The target is Carboxypeptidase regulatory-like domain-containing protein.

Target sequence: MSLTIMQGDQYAIPFVGKLNGEPLDLTKIERIEFVVGPLRKVYPGEVTTDEDGTFLFPLTQEETFAFKTSMLSGQVRVKFTGATKPEVIGLPTGFIRVLDSMSREVL

Starting minibinder sequence: SRERVEALRRFLPELREAARDPRAWQRVVREMARVPEMREAALMAGIPPTDEGILEIGPPPELFIRMIEEELRELQ

Predicted starting complex, target first:
Amino acid sequence: MSLTIMQGDQYAIPFVGKLNGEPLDLTKIERIEFVVGPLRKVYPGEVTTDEDGTFLFPLTQEETFAFKTSMLSGQVRVKFTGATKPEVIGLPTGFIRVLDSMSREVL
Amino acid sequence: SRERVEALRRFLPELREAARDPRAWQRVVREMARVPEMREAALMAGIPPTDEGILEIGPPPELFIRMIEEELRELQ
Repeated sequence: MSLTIMQGDQYAIPFVGKLNGEPLDLTKIERIEFVVGPLRKVYPGEVTTDEDGTFLFPLTQEETFAFKTSMLSGQVRVKFTGATKPEVIGLPTGFIRVLDSMSREVL
Repeated sequence: SRERVEALRRFLPELREAARDPRAWQRVVREMARVPEMREAALMAGIPPTDEGILEIGPPPELFIRMIEEELRELQ
């Protein structure tokens, strides 16, 4: 099971976070590291949130052209404020399926 | 496989019903994690495989449902 993108797509991968079934309290989050294939982006900053608290991992056209036409996997590590180590959650192999683009030009 | 198609068909209506209820969504996804054919899908929804099961990060419900629907179309 996977989310399919084309090489050259511009997209934001949405992630919803919960702790014990409740929405994450973002005021308790020091940092979240998102890894998707070869890309590493950090909340806050590179990864932003929408009005509902959904994390948005941005993909540029240049980044998606650089993906292999393959299945990508990833990892999420959350560091809570005051914690000595992050919590680690693995994203399964095949989370992102990348398809070849008919054009290699950035628009 | 046939077992995967049957599991996807079983869980899809439950996921659609639970899409706007976070407690129901969590219960359905954790039930999925106990079915071998659905364990990877449950991990993609953000349910860790451990008893800690405390922290979940994954695609929003509507996107997750679409990912399952697409797989069913491809397998059928």

All structures and binding changes here are computed from predicted interfaces, not measured.

## Round 1: P22E/E71V

Q: Binder Pro22 grazes target Lys18 and Gly21, while binder Glu71 rests against target Met1 and hydrogen-bonds to its backbone. True or false: relative to the starting sequence, P22E/E71V is predicted to favor binding.

A: False; it is predicted to disfavor binding, so the start remains the parent sequence. The variant cannot be placed reliably on the target. Valine cannot make a side-chain hydrogen bond, which may contribute.

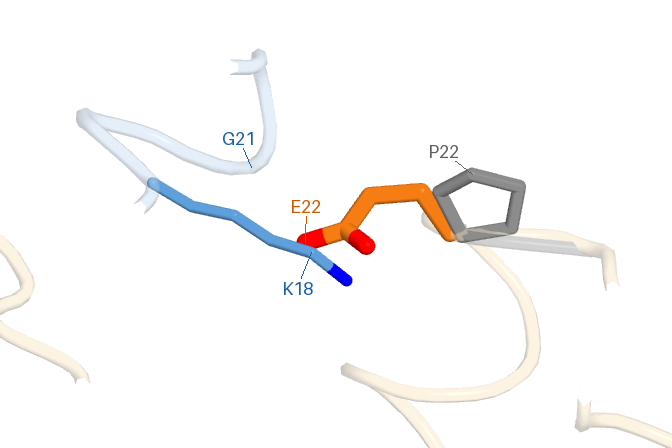
P22E laid onto the earlier pose near target Lys18 and Gly21, with the old side chain gray, the new one orange and target residues blue. In every panel, a dashed line is a polar contact in that particular model; a bond that most other predictions lack is treated as absent in the text.

## Round 2: P22Q/I57W

Q: Binder Pro22 skims target Lys18 and Gly21, and binder Ile57, in strand 2, nestles against target Phe15, Val76 and Ile89. Claim: P22Q/I57W is a better predicted binder than the parent sequence. Agree or disagree?

A: Disagree; it is predicted to bind worse and is dropped. Its pose is uncertain, but tryptophan may be too bulky for this hydrophobic patch.

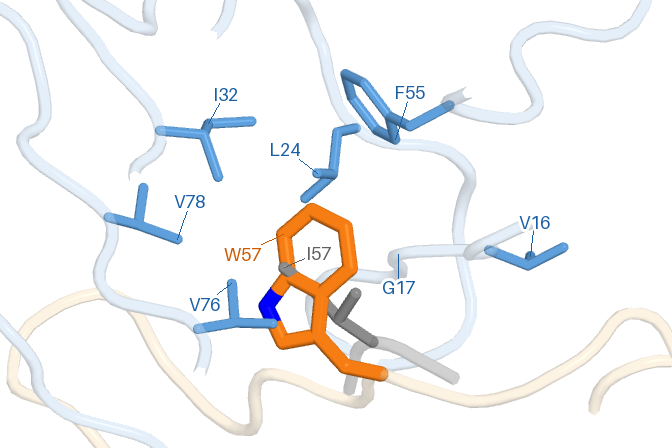
I57W among target residues including Val16, Leu24, Val76 and Val78.

## Round 3: G58Y/E71L

Q: Binder Gly58, in strand 2, pairs backbone to backbone with target Val16, and binder Glu71 hydrogen-bonds to target Met1. How does G58Y/E71L affect the computed thermodynamic favorability of binding?

A: It goes down, and the parent sequence stands. No dependable pose emerges. Tyrosine could crowd the paired strands, and leucine lacks glutamate's hydrogen-bonding group.

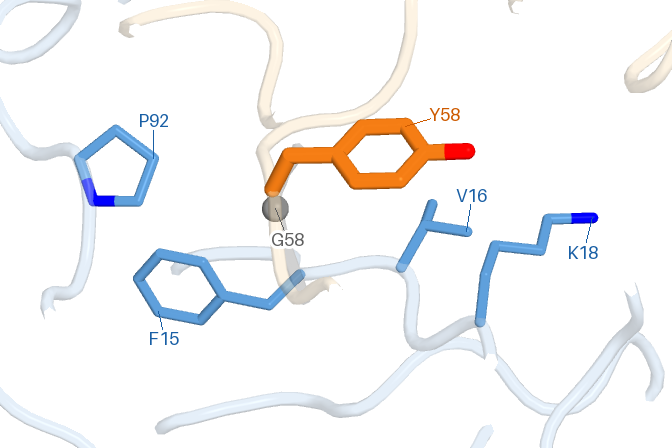
G58Y beside target Phe15, Val16, Lys18 and Pro92.

## Round 4: I54P/I68M

Q: Binder Ile54, in strand 2, touches target Leu19 and Asn20, sharing a backbone hydrogen bond with the latter. Binder Ile68, in helix 4, meets target Met1. Would you keep I54P/I68M or drop it?

A: Keep it; predicted binding improves, and this becomes the parent sequence. Binder Pro54 retains the Leu19 contact and the hydrogen bond, while binder Met68 still meets Met1. Proline might stiffen the strand's start, or flexible methionine might fit better, but the contacts do not explain the gain.

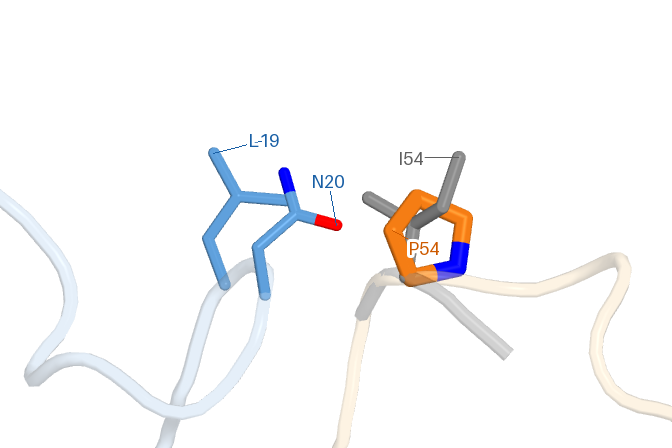
I54P next to target Leu19 and Asn20.

## Round 5: L43R/E71M

Q: Binder Leu43, in helix 3, brushes target Pro92, and binder Glu71 now touches target Met1 without a hydrogen bond. True or false: relative to the parent sequence, L43R/E71M is expected to favor binding.

A: False; it is expected to disfavor binding and is dropped. Binder Met71 still touches Met1, but Arg43 finds no lasting partner, and binder Pro54 loses target Leu19. Arginine may be too polar for leucine's spot.

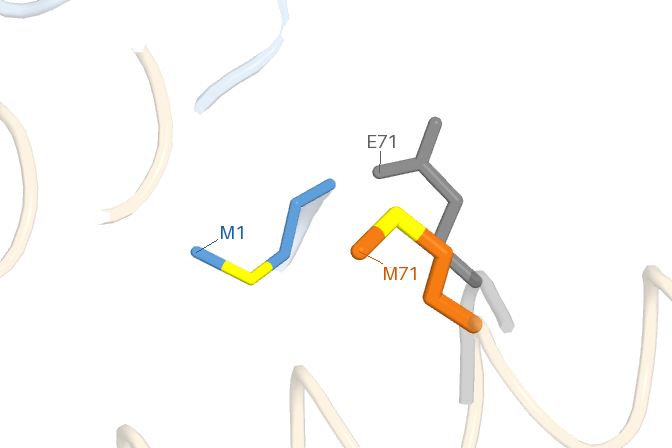
E71M beside target Met1.

## Round 6: Q26R/P48L

Q: Binder Gln26, in helix 2, grazes target Asn20 and Gly21, while binder Pro48, in strand 1, has no consistent contact. Claim: Q26R/P48L beats the parent sequence in predicted binding. Agree or disagree?

A: Agree; it is predicted to bind better, and both swaps carry forward. Binder Arg26 stays peripheral, while Leu48 reaches target Glu87 and Ile89. Binder Glu56 gains side contact with target Lys18, binder Ile57 reaches target Val78, and binder Glu71 regains its hydrogen bond. Leucine plausibly extends the hydrophobic interface, though neither swap is tested alone.

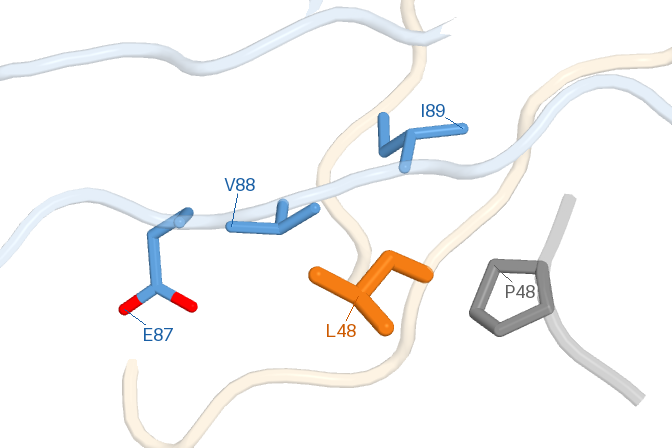
P48L alongside target Glu87, Val88 and Ile89.

## Round 7: E40H/I57V

Q: Binder Glu40, in helix 3, lightly touches target Pro92 and Thr93. Binder Ile57 sits against target Phe15, Val76, Val78 and Ile89. How does E40H/I57V affect the modelled favorability of binding?

A: It goes up, giving a new parent sequence. Binder His40 lies against Pro92 and hydrogen-bonds to the Thr93 backbone, while binder Val57 trades target Val78 for Phe34. Histidine's ring offers both packing and hydrogen bonding, and the smaller valine may settle more easily; either could explain the gain.

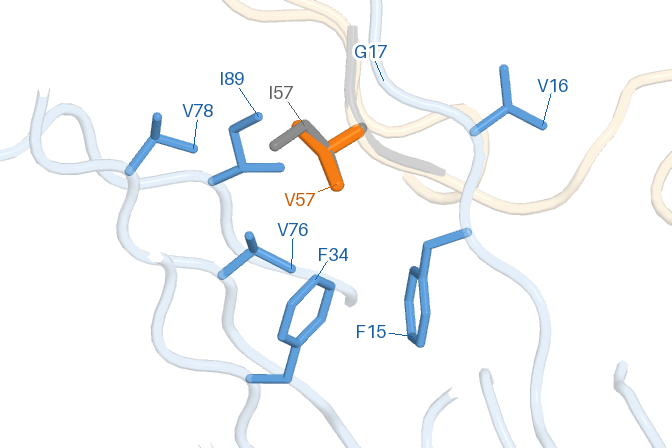
I57V among target residues including Phe15, Phe34, Val76, Val78 and Ile89.

## Round 8: R4L/R26K

Q: Binder Arg4, in helix 1, just reaches target Met1, and binder Arg26 skims target Asn20 and Gly21. Would you keep R4L/R26K or drop it?

A: Drop it; predicted binding suffers badly. Binder Lys26 leans on Asn20, but Leu4 holds no contact. Binder Pro22 and Thr50 also slip from target Lys18 and Glu87, respectively. Such peripheral changes do not readily explain so large a loss.

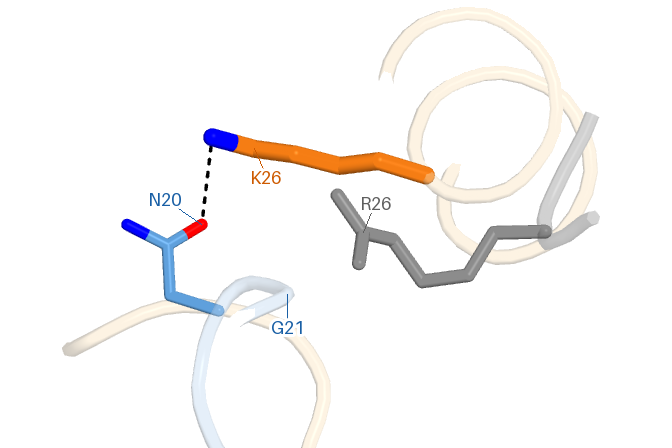
R26K near target Asn20 and Gly21.

## Round 9: H40M/M44W

Q: In helix 3, binder His40 engages target Pro92 and Thr93, and binder Met44 spans target Met1, Pro92, Gly94 and Phe95. True or false: H40M/M44W is predicted to favor binding over the parent sequence.

A: False; it is predicted to disfavor binding strongly and is discarded. Binder Met40 loses the Thr93 hydrogen bond and only grazes Pro92, while binder Trp44 exchanges target Gly94 for Leu91. Binder Pro22, Leu43 and Leu55 also lose packing. The missing bond and tryptophan's bulk may together unsettle the helix.

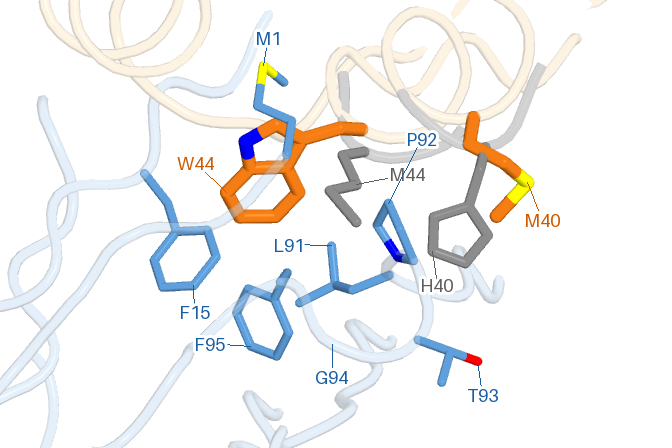
H40M/M44W with target residues including Met1, Leu91, Pro92, Thr93 and Phe95.

## Round 10: L43V/E52Y

Q: Binder Leu43 rests on target Pro92, and binder Glu52, in a loop, meets target Leu19. Claim: L43V/E52Y is a better modelled binder than the parent sequence. Agree or disagree?

A: Disagree; its modelled binding is far worse, so it is dropped. Binder Tyr52 adds target Phe80, Ala83 and a backbone hydrogen bond to target Asn20. However, binder Val43 loses Pro92, and binder Pro22, Met44 and Val57 shed contacts. Valine may be too short, and the loop's gains may come at the expense of packing elsewhere.

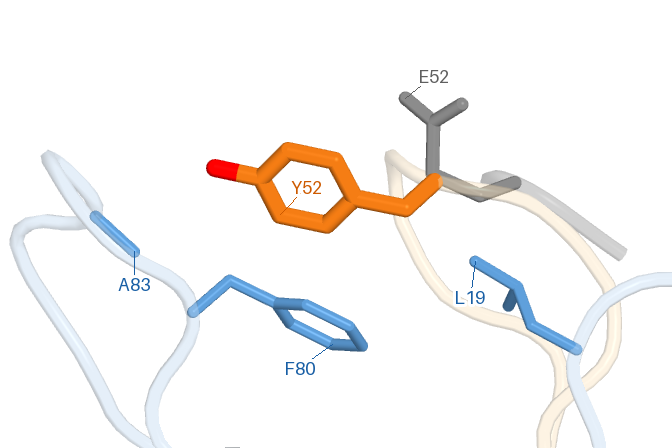
E52Y beside target Leu19, Phe80 and Ala83.

## Round 11: E56D/E71G

Q: Binder Glu56, in strand 2, lies along target Lys18 and pairs with its backbone. Binder Glu71 touches and hydrogen-bonds to target Met1. How does E56D/E71G affect the predicted thermodynamic favorability of binding?

A: It falls sharply, and the parent sequence stays. Binder Asp56 keeps only the backbone bond, binder Gly71 scarcely reaches Met1, and binder Val57 loses target Phe34. Both swaps shorten side chains, probably sacrificing useful reach.

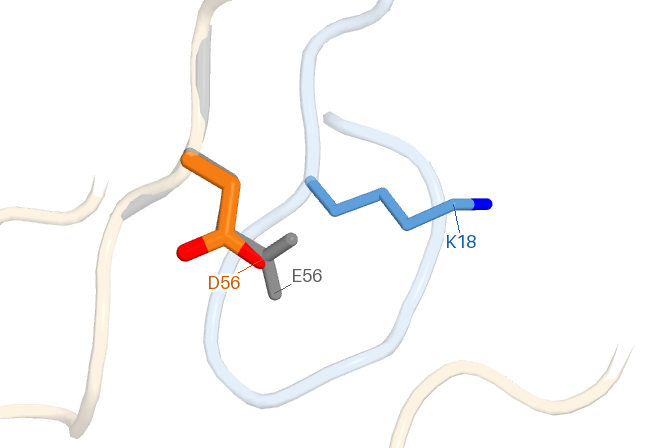
E56D next to target Lys18.

## Round 12: P59G/E74I

Q: Binder Pro59, in a loop, rests on target Phe95, and binder Glu74, in helix 4, forms a salt bridge with target Arg97. Would you keep P59G/E74I or drop it?

A: Drop it; computed binding suffers greatly, and the pose is unreliable. Isoleucine cannot form the salt bridge, and glycine may loosen a loop that proline holds rigid.

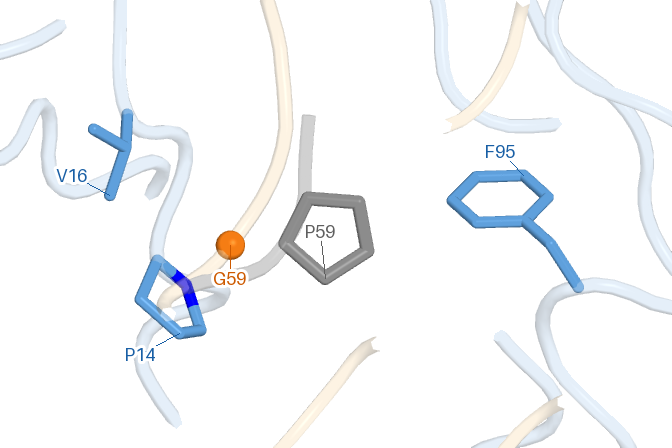
P59G near target Pro14, Val16 and Phe95.

## Round 13: L55F/M68L

Q: Binder Leu55, in strand 2, fits among target Leu19, Val78, Phe80, Glu87 and Ile89. Binder Met68 touches target Met1. True or false: relative to the parent sequence, L55F/M68L is predicted to favor binding.

A: False; predicted binding is much weaker, and neither swap is kept. Binder Phe55 trades target Glu87 for Leu24, while binder Leu68 retains Met1. Binder Thr50 and Glu52 gain contacts, but Ala41, Met44 and Val57 lose some, and binder Asp51 approaches the like-charged target Glu87. The larger ring may shift the binder into a poorer fit.

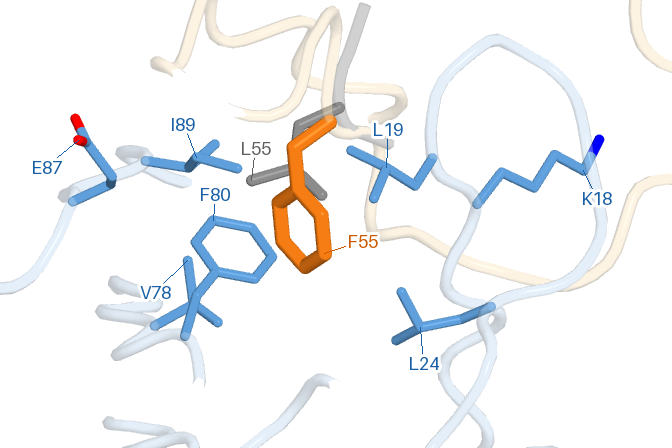
L55F among target residues including Leu19, Leu24, Val78, Phe80 and Ile89.

## Round 14: A41I/P60R

Q: Binder Ala41, in helix 3, abuts target Met1, and binder Pro60, in a loop, covers target Pro14 and Val16. Claim: A41I/P60R is a better predicted binder than the parent sequence. Agree or disagree?

A: Disagree; it is predicted to bind far worse and is dropped. Without a trustworthy pose, explanations are tentative: isoleucine may crowd Met1, and arginine brings charge to a nonpolar contact.

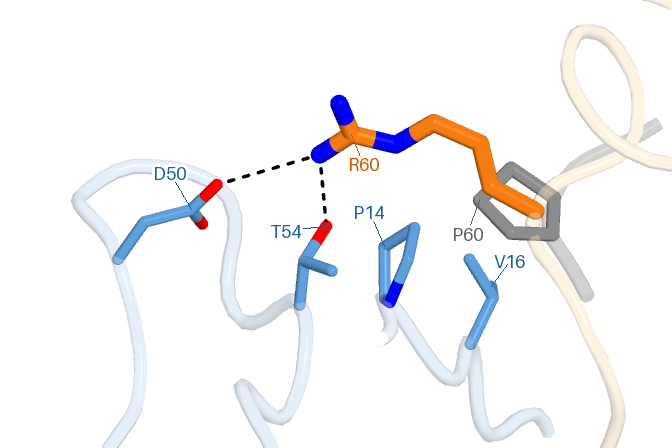
P60R with target Pro14, Val16, Asp50 and Thr54.

## Round 15: H40Y/L55W

Q: Binder His40 touches target Pro92 and hydrogen-bonds to Thr93, while binder Leu55 occupies the patch around target Val78 and Phe80. How does H40Y/L55W affect the computed favorability of binding?

A: It drops steeply, leaving the parent sequence in place. The binder's placement is unresolved. Both swaps enlarge well-packed residues, so crowding is a plausible cause.

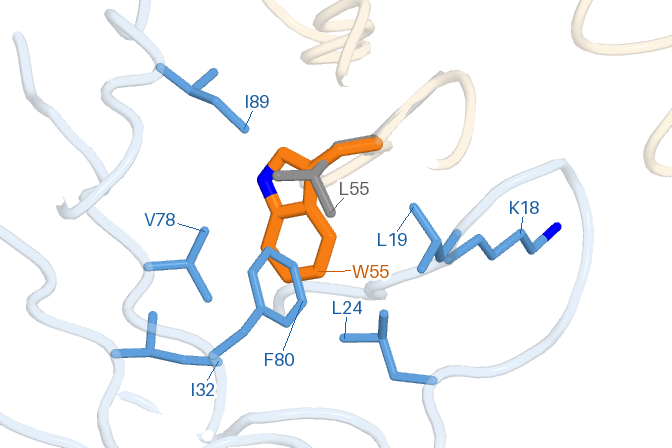
L55W among target residues including Leu19, Leu24, Ile32, Val78 and Phe80.

## Round 16: F64L/E71K

Q: Binder Phe64 and Glu71, both in helix 4, flank target Met1, with the glutamate hydrogen-bonding to its backbone. Would you keep F64L/E71K or drop it?

A: Drop it; predicted binding suffers. Binder Leu64 loses contact, and Lys71 touches target Met1 without the bond. Binder Pro22, Met44 and Val57 also lose packing. Leucine may lack the reach, and lysine may be repelled by the target's amino terminus.

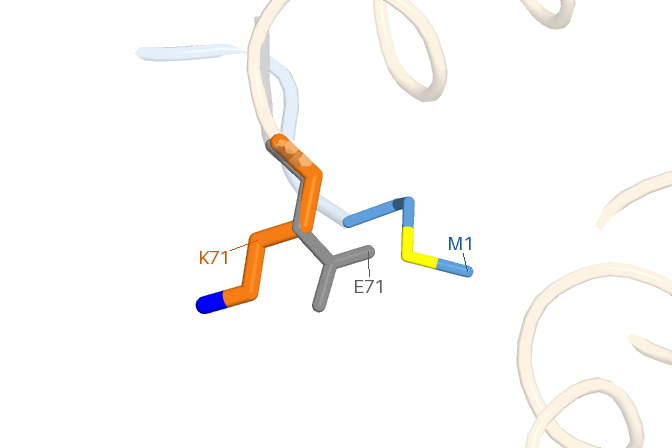
E71K beside target Met1.

## Round 17: T50Y/E71F

Q: Binder Thr50, in a loop, touches target Glu87, and binder Glu71 hydrogen-bonds to target Met1. True or false: relative to the parent sequence, T50Y/E71F is expected to favor binding.

A: False; it is expected to disfavor binding heavily and is discarded. Binder Tyr50 has no stable partner, and Phe71 touches target Met1 without hydrogen bonding. Binder Pro22, His40 and Leu48 lose contacts too, suggesting a wider disturbance.

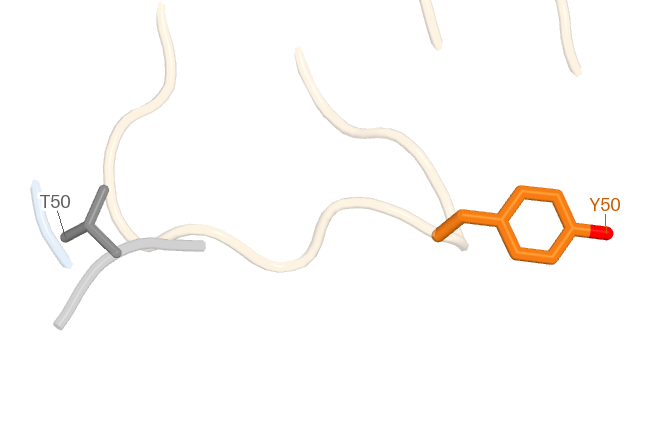
T50Y with the old binder laid onto the new pose and no target residue close enough to draw.

## Round 18: R4H/L63F

Q: Binder Arg4 grazes target Met1, and binder Leu63, in helix 4, rests against target Leu3 and Pro14. Claim: R4H/L63F beats the parent sequence in modelled binding. Agree or disagree?

A: Disagree; it is predicted to bind far worse and is dropped. Binder Phe63 keeps leucine's partners, but His4 makes no lasting contact. Binder His40 loses its hydrogen bond, and binder Pro22 and Ala41 lose packing. The larger ring may nudge the binder aside, though losing arginine could also matter.

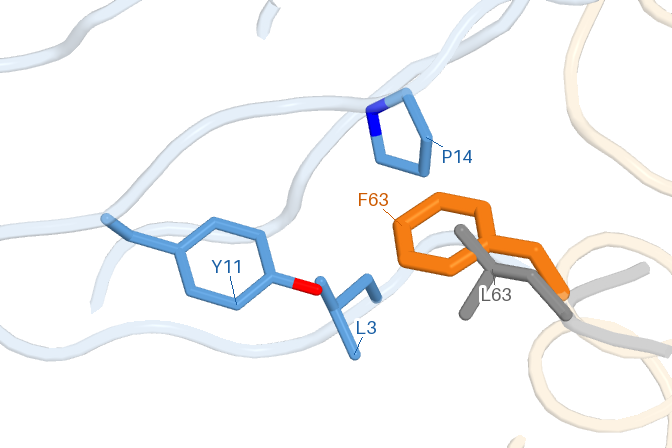
L63F near target Leu3, Tyr11 and Pro14.

## What the predictions favor

The best design combines Q26R/E40H/P48L/I54P/I57V/I68M, from rounds 4, 6 and 7, and is predicted to bind far better than the start.

Final sequence: SRERVEALRRFLPELREAARDPRAWRRVVREMARVPEMRHAALMAGILPTDEGPLEVGPPPELFIRMMEEELRELQ

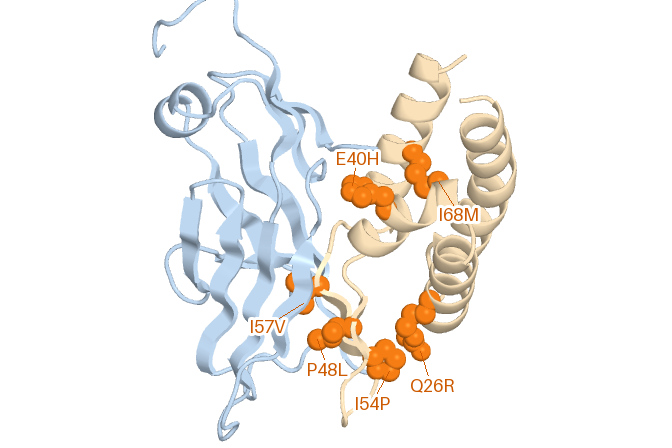
The final complex, with the target pale blue, the binder pale orange and side chains that differ from the start as orange spheres.

Because the swaps come in pairs, preferences at single positions are inferences. The predictions favor a binder strand whose Pro54, Glu56 and Gly58 pair with the backbone of target Asn20, Lys18 and Val16. Moderately sized aliphatic side chains, binder Leu48, Leu55 and Val57, cover the hydrophobic face around target Phe15, Val76, Val78 and Ile89.

At target Pro92 and Thr93, the predictions favor a compact hydrogen-bonding ring, binder His40, supported by nonpolar Leu43 and Met44. Target Met1 is enclosed by binder Ala41, Met44, Phe64, Met67 and Met68, with binder Glu71 bonding to its backbone. Binder Pro59 and Pro60 supply rigid nonpolar contacts, and binder Glu74 offers a negative charge to target Arg97.

The predictions argue against large aromatics at binder positions 44, 55, 57, 58 and 63, and against shortening binder Leu43 or Glu56. Every variant replacing binder Glu71 has weaker predicted binding, as do both replacing binder Arg4, despite its faint contact. New contacts appear most useful when the existing packing and hydrogen bonds largely survive.